Substitutions in a minibinder against YtxJ

The target was the bacillithiol system redox-active protein YtxJ.

Target sequence: MAQYREIDSIEQWNEALKGSTERPLVVFKHSTTCPVSANAHREFQEYLDSNAREDADYVLVKVIESRPVSNQIAEDTAVTHASPQILLVQNKEKVWTTSHWAITKEHITAVLD

Its site comprised the helical residues P35, V36, R67, S70 and N71 and the loop residues T33, C34, V63, I64, H81, A82, S83, P84, H100 and W101.

The starting binder, 68 residues long: SNRELEEFVSFVSDFLYGKSPEAAERVLELYEENRDLSKREFYRLMRKELPDIFDKEVEDKVRKILRQ

Predicted starting complex, target first:
């Protein structure tokens, strides 16, 4: 069982990204009013509640409310913005990403196994 | 749930986010009040209620998404 941490500042993002050199970093980009994002957020929470690796770090960013952070994530990972979007980051580099309806508990589990 | 409309709104808001996050938010707010429409009905509603977001580039992209 694991928990995500919400980030809302560039400093928090930089710290998370630096931490990805030691532990896998999972980044969830969320739009609180988007129905596809609401579904993906439920799937992400179910993953955290049941199958989550405890040796990884999990962060969430609200893409509208924390636009500077959302934009910096896209820039630093070289991944075009989408919401919902989930990224796996290791050693400051994107290893895997998916978005929209492809974000499922099963897919996250398979990638992070 | 209205999966076809939800997908349409998500892709449109992703596109608009790059140009104007305010425009993306306005589309999401309009969607929240109109969840029962088909994607084509919602497109027509966007044209009526949010005409200012539609330049040629936006119109072309939104129509392309509509046909997916």
């Amino acid at each position: 069982m694991a928990q995500y941490r919400e980030i809302d500042s560039i400093e928090q993002w930089n710290e998370a990204l630096k931490g990805s050199t030691e532990r896998p970093l999972v980044v969830f980009k969320h739009s609180t009013t988007c129905p596809v994002s609401a579904n993906a957020h439920r799937e992400f929470q179910e993953y955290l509640d049941s199958n989550a690796r405890e040796d990884a770090d999990y962060v969430l960013v609200k893409v509208i409310e924390s636009r500077p952070v959302s934009n910096q994530i896209a820039e630093d990972t070289a991944v075009t913005h989408a919401s919902p979007q989930i990224l796996l980051v290791q050693n400051k580099e994107k290893v895997w990403t998916t978005s929209h309806w492809a974000i499922t508990k099963e897919h996250i589990t398979a990638v992070l196994d | 749930s209205n999966r076809e409309l939800e997908e349409f709104v998500s892709f449109v808001s992703d596109f608009l986010y790059g140009k104007s996050p305010e425009a993306a938010e306005r589309v999401l707010e309009l969607y929240e009040e109109n969840r029962d429409l088909s994607k084509r009905e919602f497109y027509r509603l966007m044209r009526k209620e949010l005409p200012d977001i539609f330049d040629k580039e936006v119109e072309d992209k939104v129509r392309k998404i509509l046909r997916q």

All structures, and every verdict on whether binding rose, fell or held, were computed rather than measured. The starting binder could not be placed reliably on the target. Each candidate was made from the best design so far, called the parent, and compared with it.

Once P21→W/A24→E was in the binder's second helix, predicted affinity was higher. The binder now had a defined position, with W21 against target R67 and E24 in a salt bridge to the same residue. Arginine can both stack on an aromatic ring and pair with a carboxylate, so either substitution may have helped. This candidate became the parent.

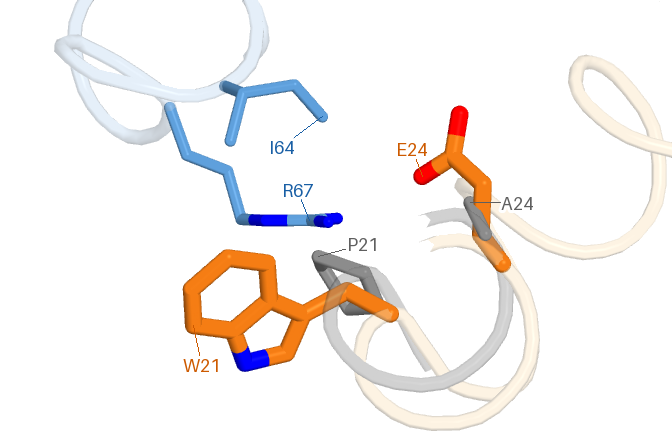
P21→W/A24→E beside target I64 and R67, with old side chains in gray, new ones in orange and target residues in blue. Here and below, any dashes link polar atoms that lie close in one sampled model; the description keeps to bonds found in a majority of the models.

Modelled engagement of the target by the R3→K/E6→D/D14→N variant waned. In the parent's first helix, R3 lay against target W101 and E6 against P35, while D14 touched A82 and hydrogen-bonded to H100 and the S83 backbone. Although all three substitutions were conservative, the candidate had no reliable placement and was set aside.

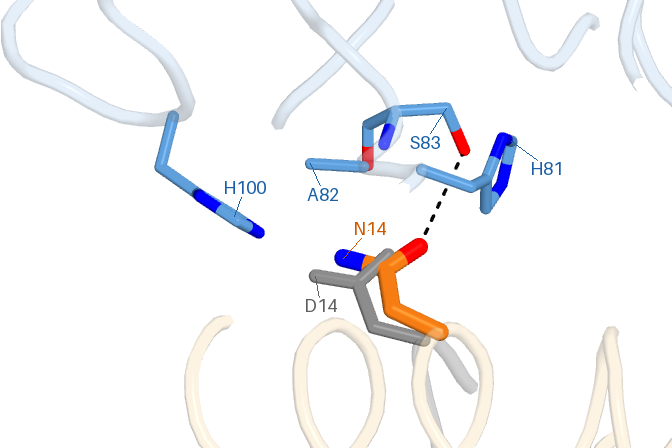
D14→N with target H81, A82, S83 and H100.

In the model, D14→N/W21→H appeared to leave the binder worse at binding the target. N14 kept the aspartate's contacts and added a hydrogen bond to target S83, H21 stayed against R67 and hydrogen-bonded to it, and binder S10 gained a bond to H100. These contacts did not explain the decline, though losing the negative charge at position 14 may have mattered. The parent stayed.

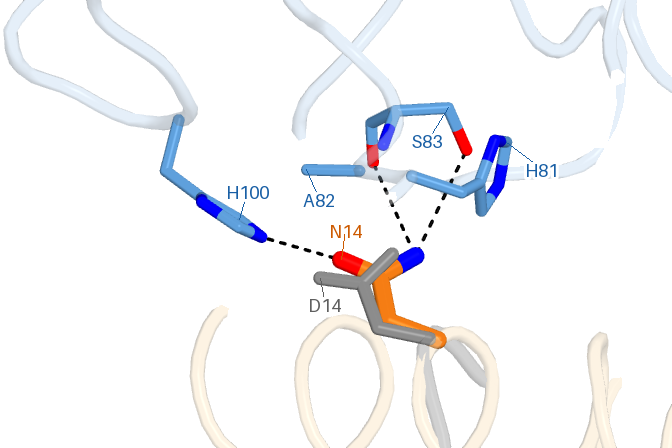
D14→N among target H81, A82, S83 and H100.

According to the prediction, E6→D/L28→M made the binder better at holding the target. The shorter acid at position 6 still rested on target P35, and M28 in the second helix only grazed T33, as leucine had. The contacts offered no clear reason for the gain. Both substitutions were carried forward.

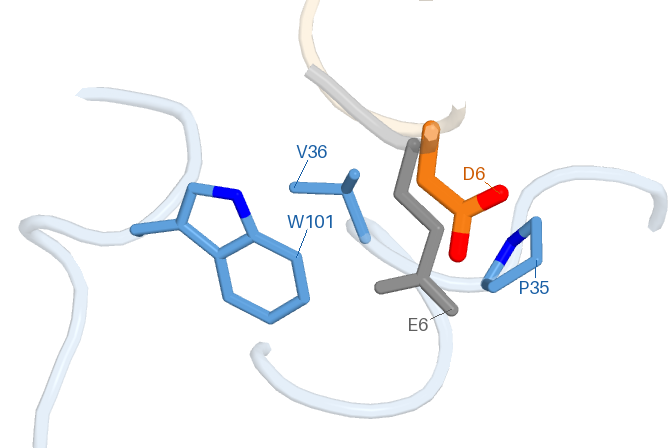
E6→D beside target P35, V36 and W101.

With S10→H/F11→D, the modelled complex seemed far more loosely bound, and the binder's position became uncertain. In the parent's first helix, the small S10 had lightly touched target C34, V36, S83 and H100, and F11 had leaned on H100. Histidine may have been too bulky for that space, and aspartate too short to cover H100. Neither was kept.

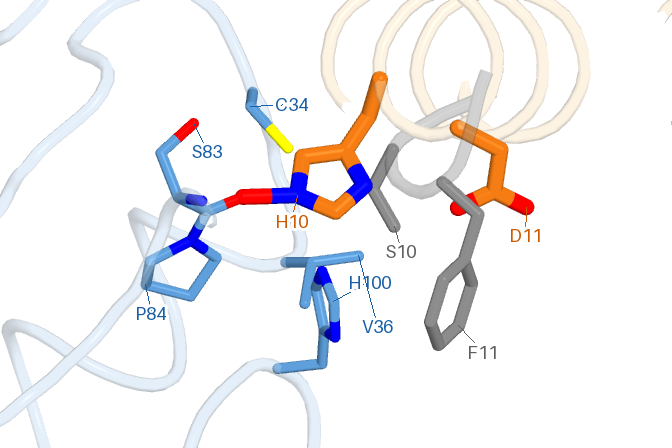
S10→H/F11→D with target C34, V36, S83, P84 and H100.

The E7→L/F11→K mutant was expected to bind the target more avidly than the parent, and replaced it. In the first helix, E7 had contacted only target W101, whereas L7 reached both H100 and W101. K11 kept phenylalanine's contact with H100, plausibly through its long aliphatic stem. Two hydrogen bonds also appeared, from the backbone of binder R3 to W101 and from binder S10 to the S83 backbone, suggesting a better seated helix.

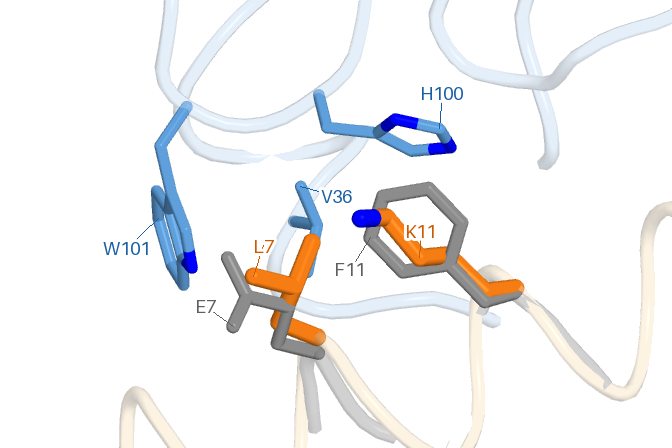
E7→L/F11→K beside target V36, H100 and W101.

Once R3→P/D14→P/R35→I was in the sequence, computed affinity was far lower, with no dependable binding mode. Proline lacks an amide hydrogen and may have distorted the first helix, and at position 14 it could not reproduce aspartate's hydrogen bonds to target S83 and H100. Binder R3 had engaged W101, while the loop residue R35 had only brushed T33 and P35. The parent was retained.

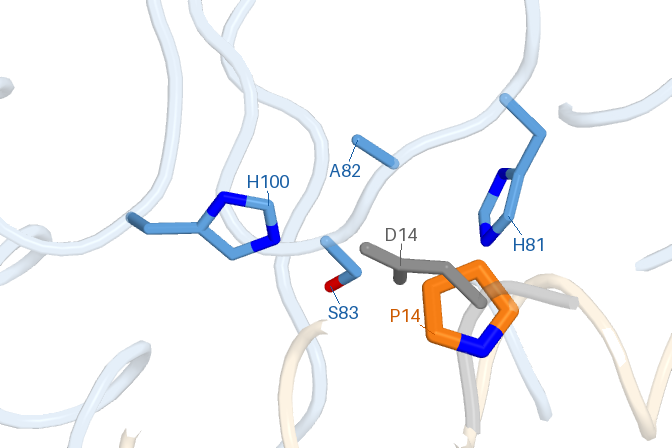
D14→P laid onto the parent's pose, with target H81, A82, S83 and H100.

Predicted engagement by the D6→E/K11→D/E24→A variant waned sharply, and it could not be docked with confidence. Alanine removed the acid that had paired with target R67, and aspartate again replaced a long side chain on H100. Glutamate at position 6 had sat on P35 in an earlier parent, so the other two substitutions seemed likelier causes. The candidate was dropped.

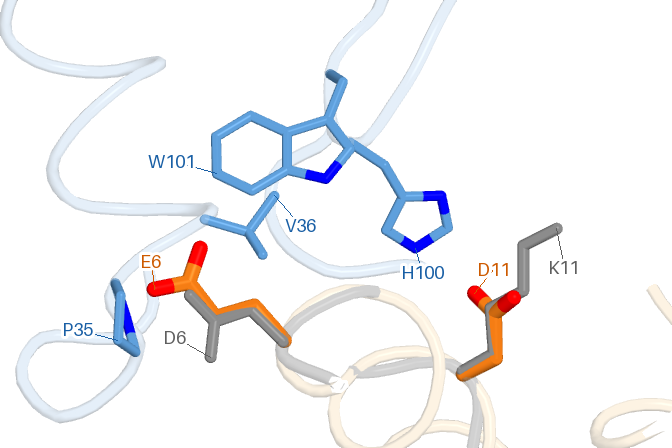
D6→E/K11→D laid onto the parent's pose, with target P35, V36, H100 and W101.

In the model, D6→V/D14→T appeared to leave the binder much worse at binding, without a settled position. The first helix lost two acids, one resting on target P35 and the other bonded to S83 and H100. Both replacements were also β-branched, a shape that helices tend to accommodate poorly. The parent stood.

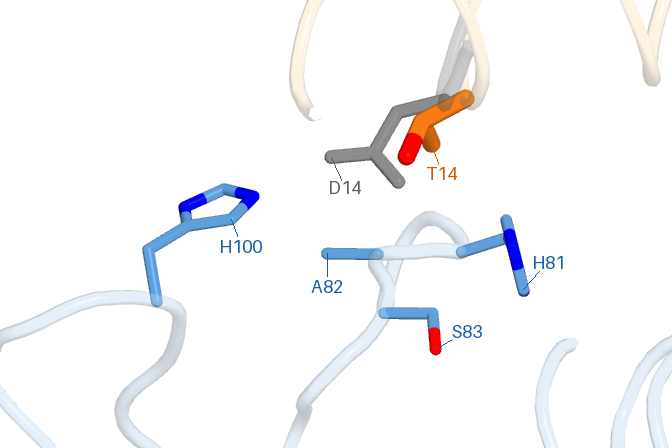
D14→T laid onto the parent's pose, near target H81, A82, S83 and H100.

According to the prediction, L7→V/R35→Q made the binder far worse at holding the target. V7 touched target W101 but no longer H100, and the binder also lost the R3 backbone bond to W101 and the K11 contact with H100. Position 35 was peripheral before and after, so the shorter reach of valine seemed the more probable cause. Neither substitution was kept.

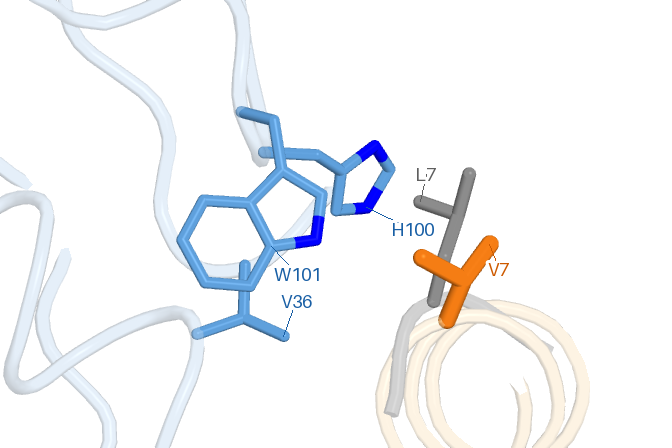
L7→V with target V36, H100 and W101.

With L7→Y/E24→S, the computed complex seemed more loosely bound. Y7 still met target H100 and W101, but the binder's R3 and S10 hydrogen bonds and its K11 contact disappeared, as though the larger ring had shifted the helix. S24 also gave up the salt bridge to R67, so either substitution could have been responsible. The parent remained.

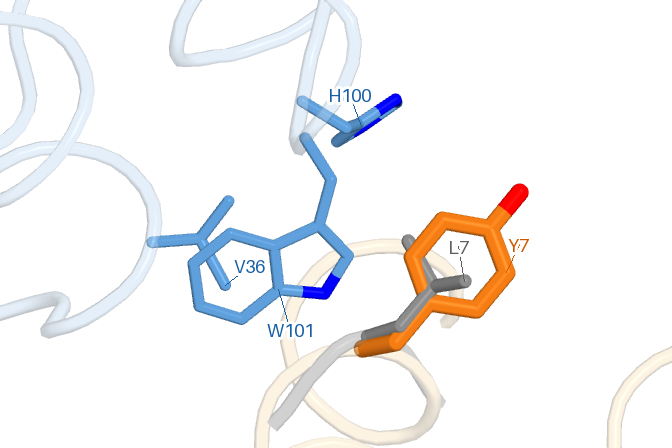
L7→Y beside target V36, H100 and W101.

The R3→Q/D14→H mutant was expected to bind far less avidly than the parent, and no trustworthy arrangement emerged. It replaced the arginine lying on target W101 and put a bulkier, mostly neutral ring where aspartate had bonded to S83 and H100. Both sets of contacts may have suffered. The candidate was discarded.

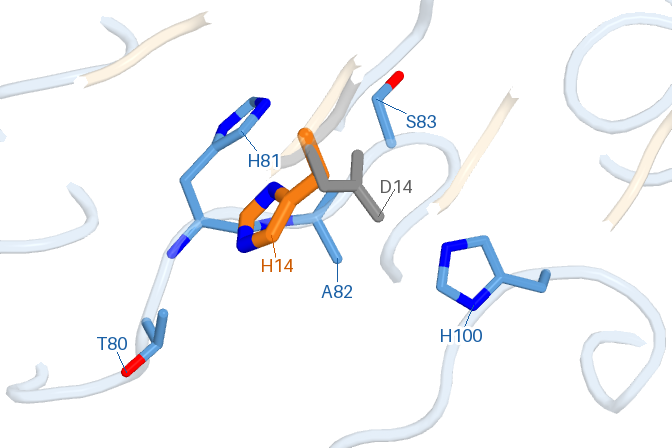
D14→H laid onto the parent's pose, with target H81, A82, S83 and H100.

Once K11→D/Y17→N was in place, predicted affinity was far lower and the binder's placement was unresolved. Y17, in a binder loop, had nestled against target V63, I64, R67 and H81 and hydrogen-bonded to S70 and the V63 backbone. Asparagine was probably too small to do the same, but aspartate at position 11 had accompanied large losses before and could have shared the blame. The parent stayed.

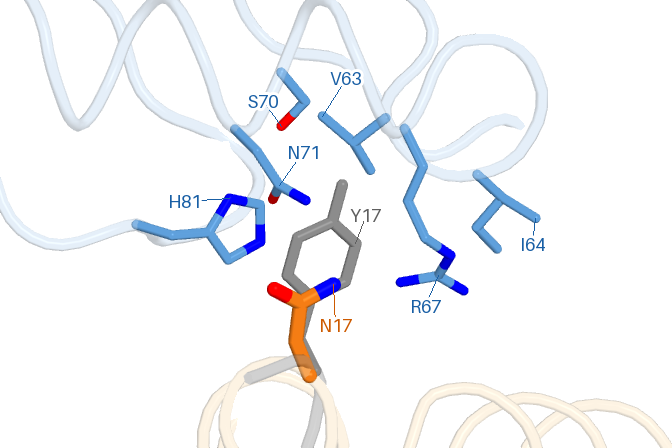
Y17→N among target V63, I64, R67, S70, N71 and H81.

Modelled engagement by the D6→Y/K11→N variant fell steeply, leaving no reliable complex to inspect. Tyrosine may have crowded target P35, where the small aspartate had rested, and asparagine may have been too short to replace lysine along H100. Neither was carried forward.

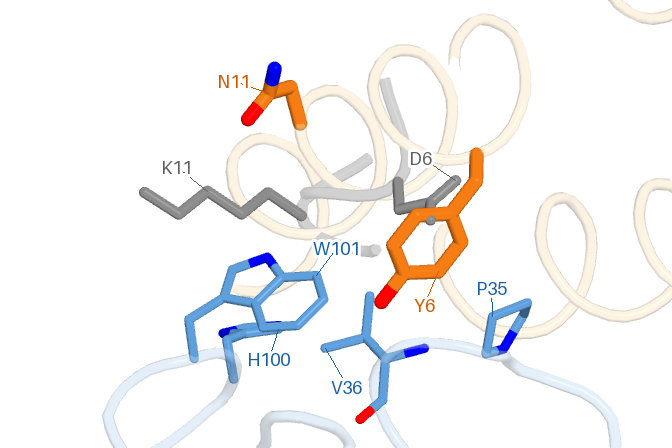
D6→Y/K11→N with target P35, V36, H100 and W101.

In the model, L7→E/K11→F/E24→A appeared to leave the binder far worse at binding the target. F11 still lay on target H100, but E7 reached only W101, the R3 backbone bond was lost, and A24 could not pair with R67. A new hydrogen bond from binder S10 to H100 and a contact from M28 to target C34 evidently did not compensate. The parent was kept.

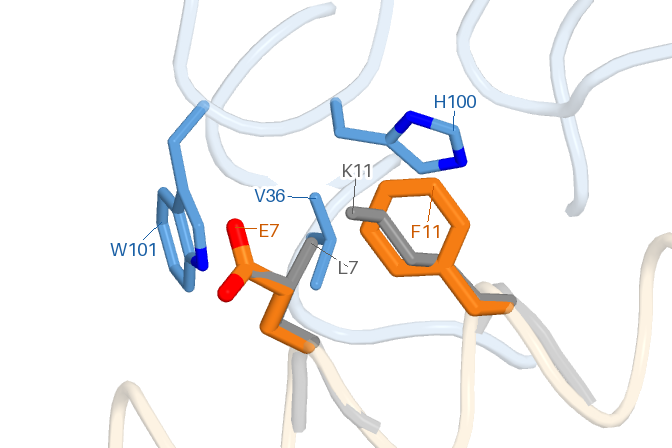
L7→E/K11→F beside target V36, H100 and W101.

According to the prediction, L7→E/W21→P/I65→L made the binder about as good at holding the target as the parent, which stayed. Position 7 lost contact with target H100, and S10 its bond to S83. Perhaps in compensation, P21 rested on R67, which W21 by then only skimmed, and binder R35 settled against P35. Position 65, in the fourth helix, had no lasting target contact. Unlike the previous candidate, this one retained the R3 backbone bond and E24.

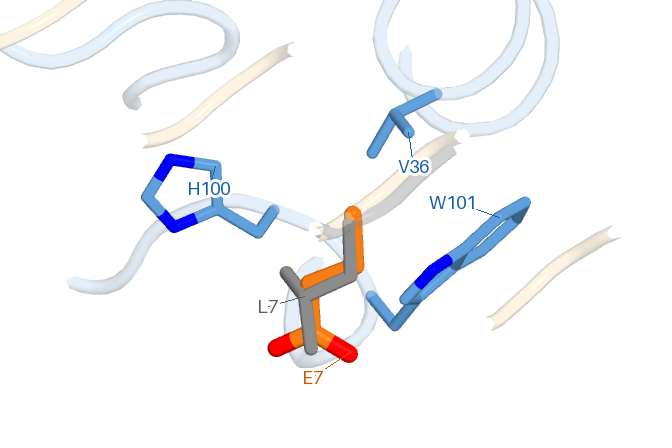
L7→E with target V36, H100 and W101.

With S13→Q/W21→D/V58→T, the predicted complex seemed more tightly bound. D21 replaced a glancing contact with a salt bridge to target R67, joining binder E24 on that arginine. Positions 13 and 58, in the first and fourth helices, made no persistent target contact before or after. The new charge pair was the likeliest explanation, although it was not tested alone. This candidate became the parent.

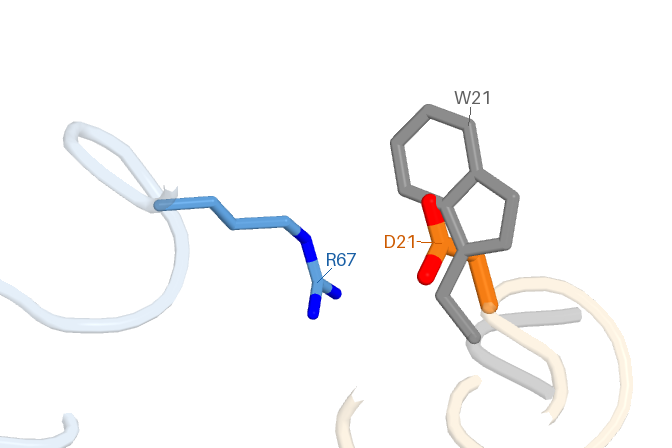
W21→D beside target R67.

The D21→P/R35→K mutant was expected to bind about as well as the parent. P21 exchanged the salt bridge for simple packing against target R67, and K35 lost arginine's faint contacts with T33 and P35. The tie suggested that a charge at position 21 was not essential. The parent was retained.

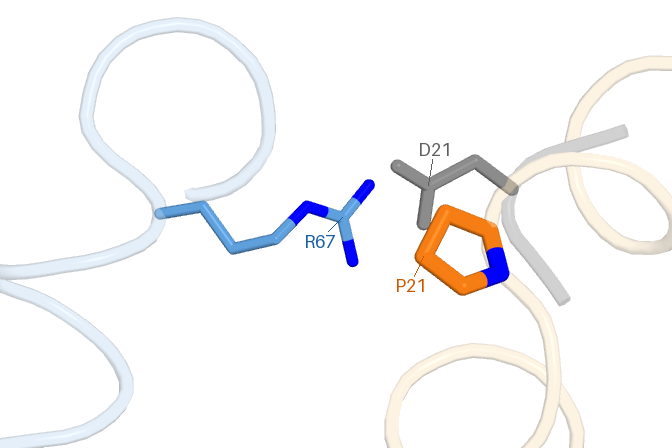
D21→P beside target R67.

The best design overall carried E6→D/E7→L/F11→K/S13→Q/P21→D/A24→E/L28→M/V58→T. It had a confidently modelled interface and was predicted to bind far better than the starting binder.

Final sequence: SNRELDLFVSKVQDFLYGKSDEAEERVMELYEENRDLSKREFYRLMRKELPDIFDKETEDKVRKILRQ

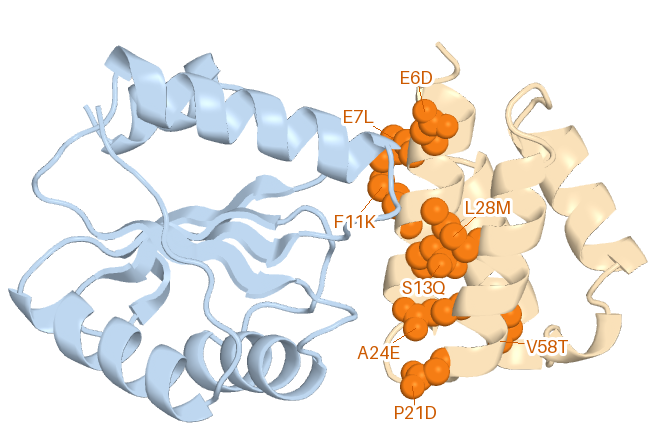
The whole final complex, with the target in pale blue, the binder in pale orange and side chains that differ from the start as orange spheres.

The predictions favored a first helix fitted closely to target H100 and W101. That meant R3 lying on W101 and bonding to it through the backbone, a leucine at position 7 spanning both rings, and a long side chain such as lysine at 11 against H100. They also favored a short acid at 6 on target P35, a small serine at 10 bonded to the S83 backbone, and aspartate at 14 linking S83 and H100. Beyond that helix, binder Y17 supplied a ring and hydrogen bonds around target V63 and S70, and Y31 rested on P35. Target R67 was best served by glutamate at binder position 24, with aspartate or proline at 21.

The predictions disfavored candidates that replaced binder D14, removed the acid at 24, shrank Y17, put a ring at 6 or 10, or placed a short polar residue at 11. Valine and tyrosine at 7 also accompanied losses, whereas glutamate there was tolerated in one combination. Because every candidate carried several substitutions, each single-position preference remained an inference.